The surface that the binder covers on the target, a mycothiol-dependent maleylpyruvate isomerase metal-binding domain-containing protein from Nocardioides, is formed by helices and their adjoining loops. It combines a largely hydrophobic patch with polar side chains and exposed backbone.

The target sequence is: MTHDAVTTLSAALDQAGELLAVVQTDHLDLPTPCDGWTVRDLGNHLAASPGRFLAMAHGESVDWNAPSDIPPSRWAVQFRADAAALLAHWESQPDDRAGGADFTTAELAVHAWDLAQAVDPGRALDPVVAERALAAMRQGLTPENRVGVFAPEVEVADDASVHDRLAAWAGRDPR

The starting design is a 77-residue minibinder: PYSISNMIMVSLRDKDGNPLYLFVPQKYFDGDSEEKDEKVLKLFRAFLEYNGITDEEDIKKLEEEFLEIVREYRKRR

The binder's N-terminal loop lies against target Trp37, Phe103, Glu107 and Phe150, while two strands and a helix cover much of the target segment from Met137 to Val149. All structures and binding effects described here are predicted by a model, and none is an experimental observation.

The first variant changes methionine 7 to tryptophan in the binder's first strand, where the methionine rests against target Leu141, Asn145 and Val149. This is predicted to impair binding severely. No reliable bound arrangement emerges, possibly because the rigid indole is too large for the site.

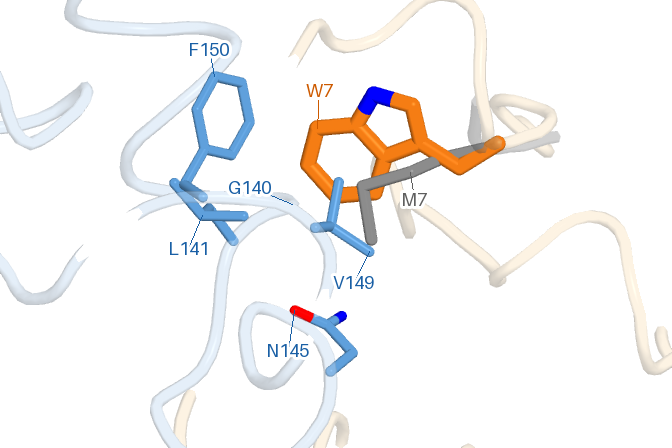
Methionine 7 to tryptophan, with the old side chain in gray, the new one in orange and target residues, including Leu141, Asn145 and Val149, in blue. Dashes in these pictures mark polar contacts in a single prediction; the text follows the consensus of the predictions, so the two can differ.

Proline 1 to arginine replaces the binder's terminal residue, whose ring leans on target Trp37. The variant underperforms the starting design in silico. Arginine only grazes Trp37 and Val149, suggesting that a flexible, charged chain substitutes poorly for the compact ring.

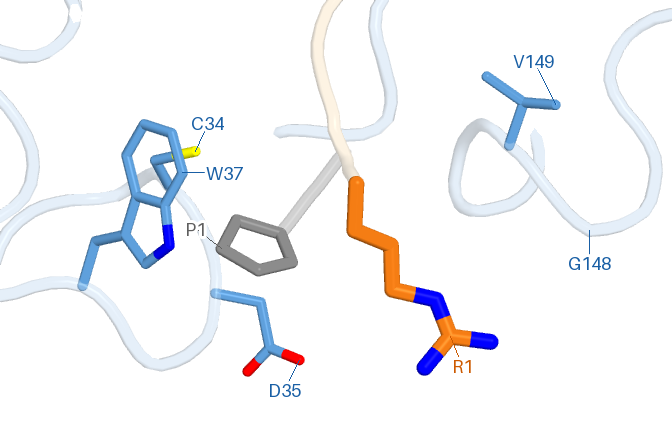
Proline 1 to arginine, beside target Trp37 and Val149.

In the same loop, serine 3 to glutamine lengthens a side chain that hydrogen bonds to target Glu107. The modelled interface deteriorates. Glutamine brushes several target residues, including His45, Glu107 and His111, but loses the bond, perhaps because its amide reaches too far.

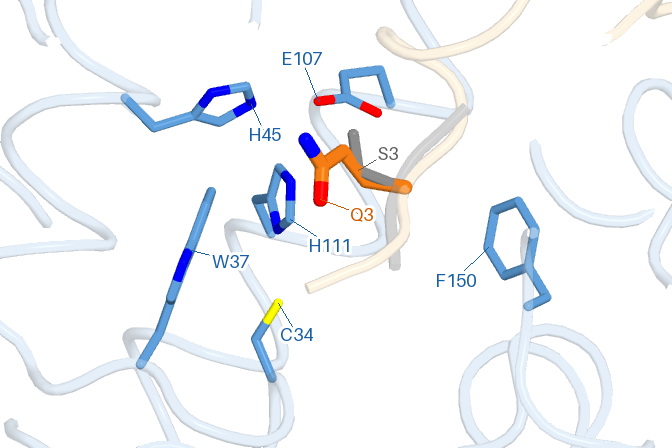
Serine 3 to glutamine, among target His45, Glu107 and His111.

Proline 19 to threonine alters a second-strand residue in marginal contact with target Gln139. The variant is predicted to bind worse. Threonine skims target Asp96 and Gln139, and binder Arg13 gains a salt bridge to Asp96, so the contacts do not explain the decline.

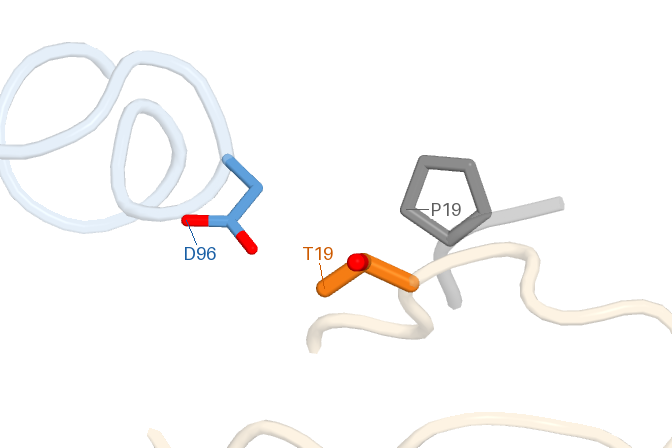
Proline 19 to threonine, near target Asp96.

Binder Ile4, in the N-terminal loop, nestles among target Phe103, Ala106, Glu107, Met137 and Phe150, with a backbone hydrogen bond to Glu107. Mutating isoleucine 4 to histidine gives a variant far inferior by the score. The binder can no longer be placed with confidence, plausibly because a polar ring is costly to bury in this mostly nonpolar pocket.

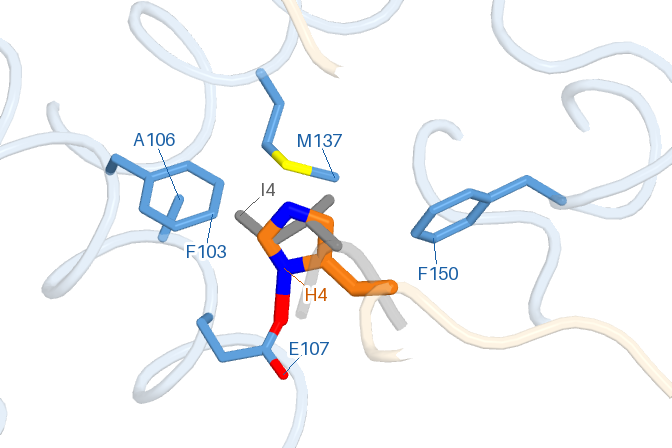
Isoleucine 4 to histidine, among target Phe103, Met137 and Phe150.

On the binder helix, phenylalanine 47 to histidine exchanges a ring that lies against target Gln139. The mutation is predicted to impair binding. Histidine hydrogen bonds to the Gln139 backbone and meets target Gly140 and Thr142, but binder Ile4 and Ala46 lose contact with target Met137 and Glu144, respectively. These losses may outweigh the new bond.

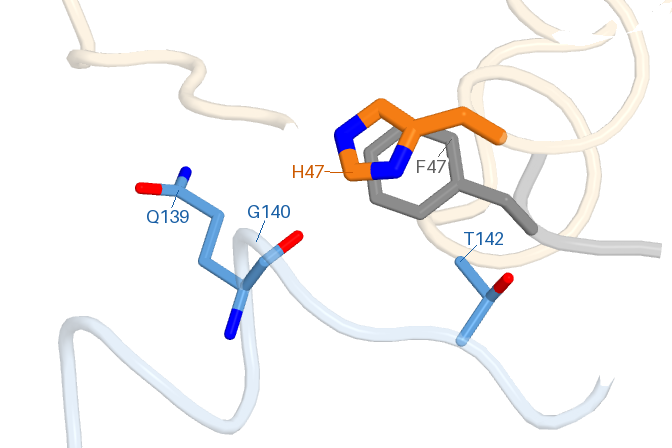
Phenylalanine 47 to histidine, beside target Gln139, Gly140 and Thr142.

Asparagine 51 to threonine, one helical turn further on, affects a residue at the fringe of target Gln139. Predicted binding is essentially unchanged, and the mutation is not kept. Threonine has no persistent target contact, which suggests that the original one contributes little here.

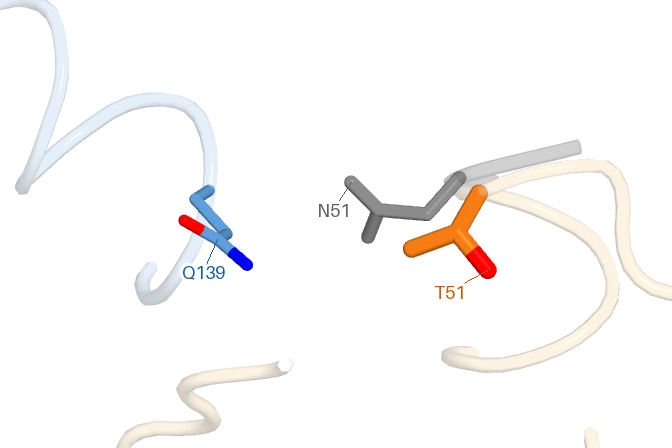
Asparagine 51 to threonine, near target Gln139.

Isoleucine 4 to tyrosine returns to the binder residue enclosed by target Phe103, Met137 and Phe150. The variant underperforms in silico. Tyrosine retains most of the pocket contacts but loses Phe103 and the backbone bond to target Glu107. Binder Ser3 also loses its bond to Glu107, and Met7 its contact with target Asn145, as though the large ring displaces the loop.

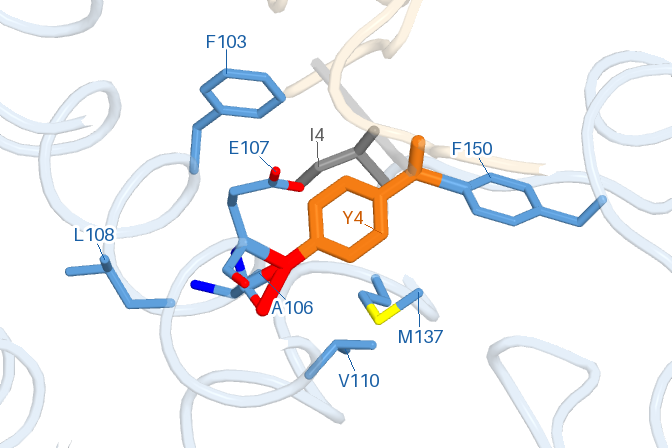
Isoleucine 4 to tyrosine, among target Phe103, Glu107, Met137 and Phe150.

Leucine 43 to glutamine puts an amide where the binder helix rests on target Glu144 and Asn145. The modelled interface deteriorates. Glutamine keeps only a glancing contact with Asn145. Binder Met7 gains target Phe103 but loses Asn145, and binder Ile4 and Pro25 also shed contacts, so leucine's nonpolar bulk may help seat the wider interface.

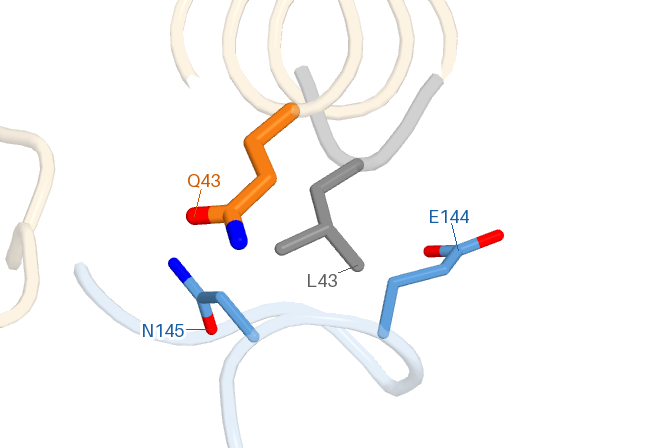
Leucine 43 to glutamine, beside target Glu144 and Asn145.

Tyrosine 2 to phenylalanine removes the hydroxyl from a loop residue that contacts target Val149 and Phe150 and bonds through its backbone to Arg172. The variant is predicted to bind worse. Phenylalanine keeps the Arg172 bond and adds a backbone bond with Val149, while binder Arg13 pairs with target Asp96. Lost packing may be responsible, since the new ring leaves Phe150 and binder Phe23 leaves target Met137.

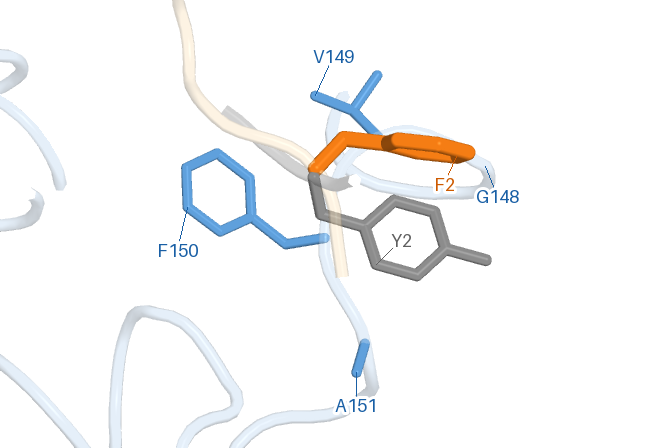
Tyrosine 2 to phenylalanine, beside target Val149 and Phe150.

Isoleucine 4 to leucine, again made in the starting design, moves a methyl branch within the pocket formed by target Phe103, Ala106, Glu107, Met137 and Phe150. It is predicted to improve binding greatly, and this variant becomes the best design so far, from which work continues. Leucine touches the same residues and keeps the backbone bond to Glu107. The contacts therefore do not explain the gain, although a closer fit of shape is plausible.

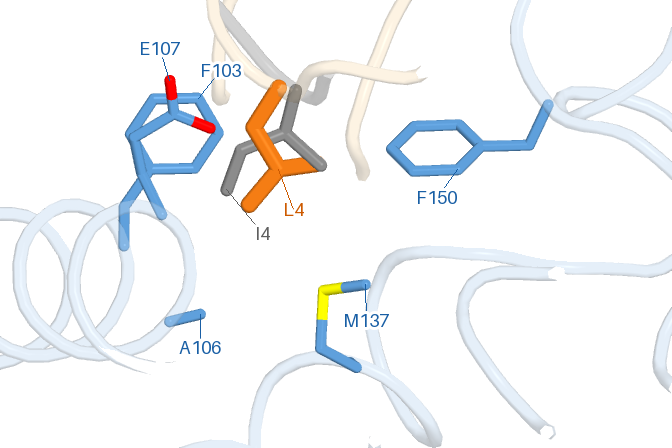
Isoleucine 4 to leucine, among target Phe103, Ala106, Glu107, Met137 and Phe150.

With Leu4 in place, serine 11 to glutamate adds charge at a first-strand position without a lasting target contact. The variant is about level by the score and is set aside. Glutamate only just reaches target Asp96 and Gly99, probably remaining too peripheral to matter.

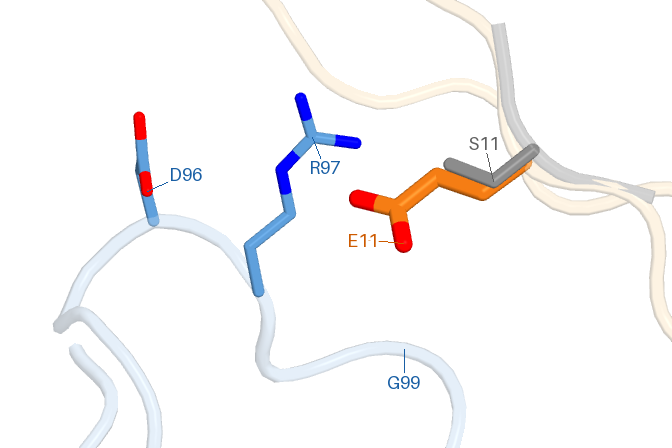
Serine 11 to glutamate, near target Asp96, Arg97 and Gly99.

Phenylalanine 47 to leucine removes a ring on the helix that now lightly contacts target Gln139 and Thr142. The modelled interface deteriorates sharply. Leucine makes no stable contact, binder Met7 and Tyr21 lose packing against target Phe150 and Gln139, respectively, and binder Phe23 loses its backbone bond with target Gly140. Given the histidine result too, a large nonpolar ring here may support the neighbouring strands.

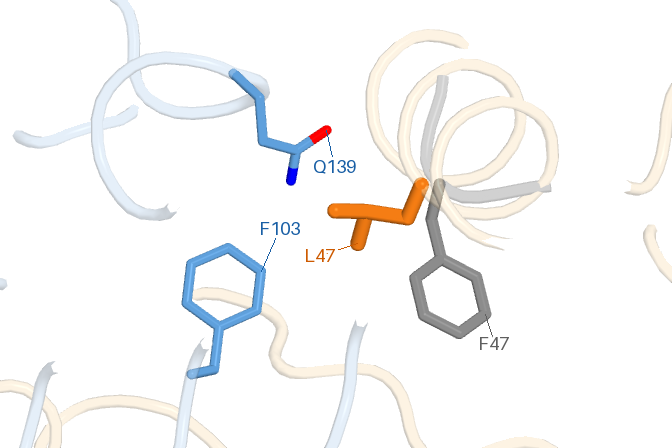
Phenylalanine 47 to leucine, with the old binder superimposed on the new pose, near target Phe103 and Gln139.

Proline 1 to histidine offers target Trp37 an aromatic partner in place of the proline ring. The variant is inferior by the score to the best design so far. Histidine both contacts and hydrogen bonds to Trp37, and binder Tyr2 gains contact with target Val149. However, binder Ser3 loses a bond to target His45, which may be the greater cost.

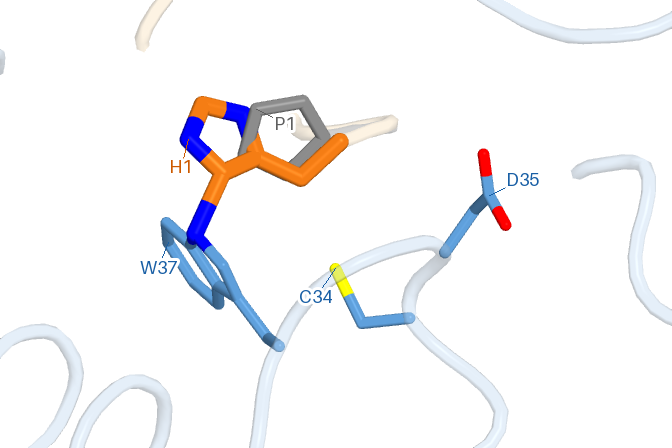
Proline 1 to histidine, beside target Cys34, Asp35 and Trp37.

Serine 3 to histidine replaces a loop residue that, in the Leu4 design, hydrogen bonds to target His45, Glu107 and His111. The variant is predicted to bind far worse. The ring lies against target Trp37, His45 and His111 but makes none of those bonds. As with glutamine, a larger side chain seems unable to reproduce serine's geometry.

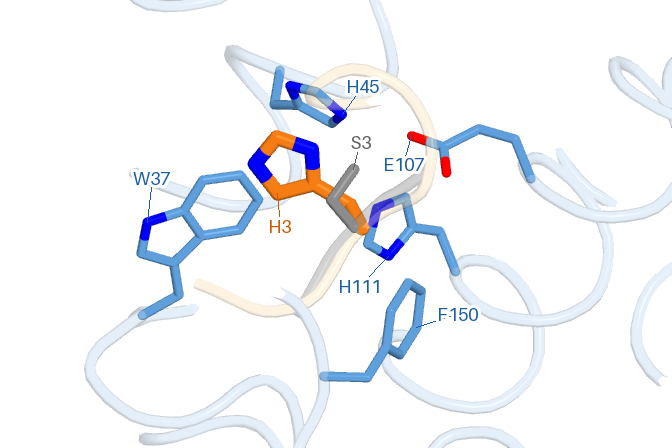
Serine 3 to histidine, among target Trp37, His45, Glu107 and His111.

Tyrosine 50 to histidine changes a helix residue that covers target Thr142 and Pro143. This variant outperforms the best design so far in silico, and His50 is carried forward with Leu4. Histidine retains only the Thr142 contact. A smaller polar ring may suit this loop, although the contacts alone give no clear reason.

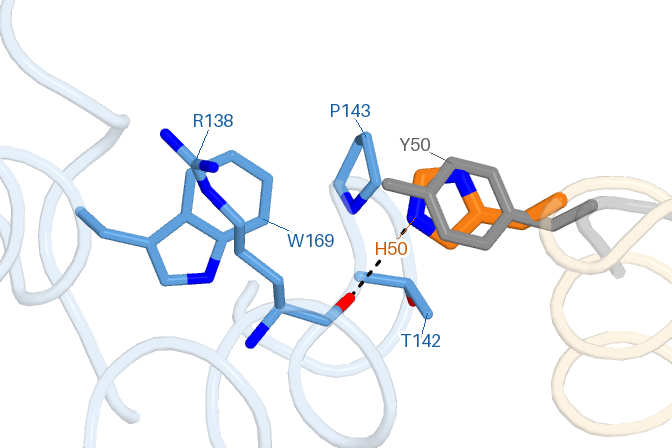
Tyrosine 50 to histidine, beside target Thr142 and Pro143.

Methionine 7 to tyrosine revisits the first-strand residue, which now touches target Leu141, Asn145, Val149 and Phe150. Predicted binding stays about the same, and methionine is retained. Tyrosine keeps these partners, adds target Phe103 and bonds to the Asn145 backbone, while binder Asn6 replaces Pro25 against Val149. The site apparently accepts a single ring more readily than an indole, though tryptophan was tested in a different background.

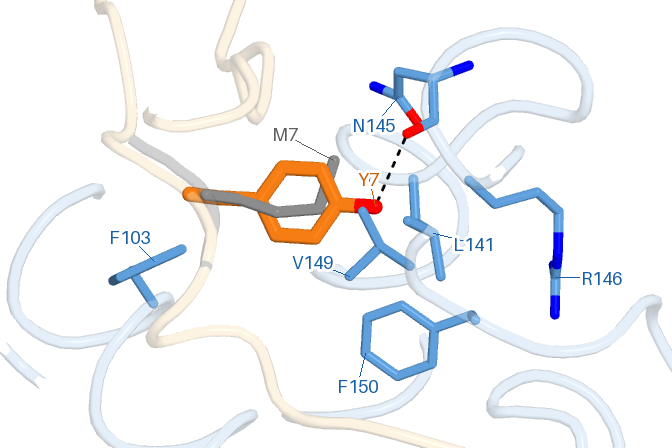
Methionine 7 to tyrosine, among target Phe103, Leu141, Asn145, Val149 and Phe150.

Tyrosine 21 to asparagine shortens a second-strand residue whose side chain contacts and hydrogen bonds to target Gly99, and whose backbone bonds to target Gln139. The modelled interface improves, and the mutation is kept. Only the backbone bond to Gln139 remains. No new contact at this position explains the gain, but the ring appears dispensable.

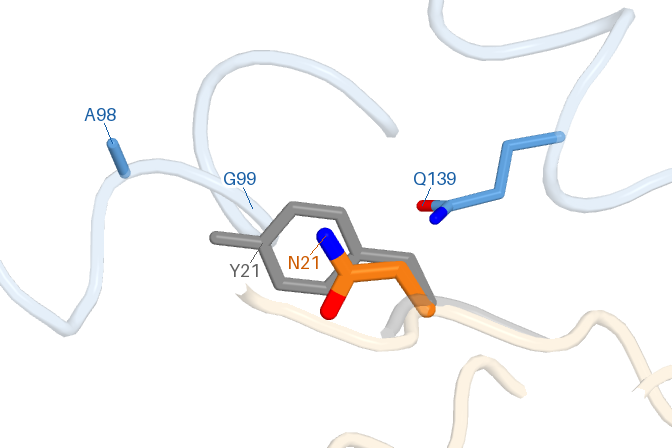
Tyrosine 21 to asparagine, near target Gly99 and Gln139.

The best design overall combines isoleucine 4 to leucine, tyrosine 50 to histidine and tyrosine 21 to asparagine. Its interface is modelled with confidence, and it is predicted to bind far better than the starting design.

Its sequence is: PYSLSNMIMVSLRDKDGNPLNLFVPQKYFDGDSEEKDEKVLKLFRAFLEHNGITDEEDIKKLEEEFLEIVREYRKRR

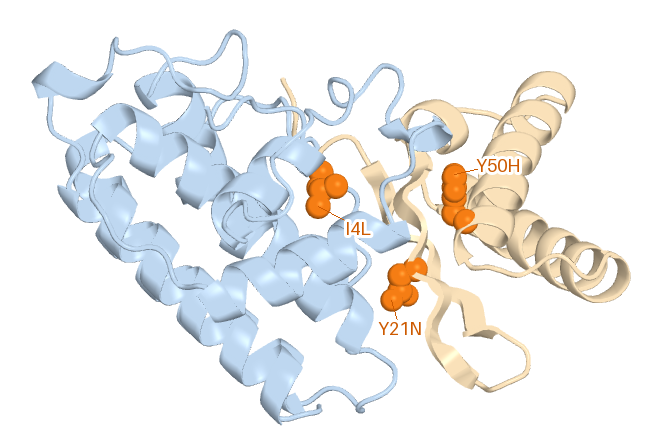
The final complex, with the target in pale blue, the binder in pale orange and the mutated side chains Leu4, Asn21 and His50 as orange spheres.

Against this target, the predictions favour a closely fitted N-terminal loop. Leucine is preferred at binder position 4, in the pocket lined by target Phe103, Met137 and Phe150, and a small hydroxyl at position 3, facing target His45, Glu107 and His111. Proline and tyrosine are preferred at positions 1 and 2. Elsewhere they favour methionine or tyrosine at 7, leucine at 43 and phenylalanine at 47, with smaller polar residues replacing tyrosine at 21 and 50. Binder Met9 and Phe23 supply further hydrophobic contact in the model, but neither was varied. The predictions argue against enlarging residue 3, placing polar rings at 4 or tryptophan at 7, making 43 polar, or giving up the phenyl ring at 47. They also suggest that a new hydrogen bond or salt bridge seldom compensates for disturbing existing contacts.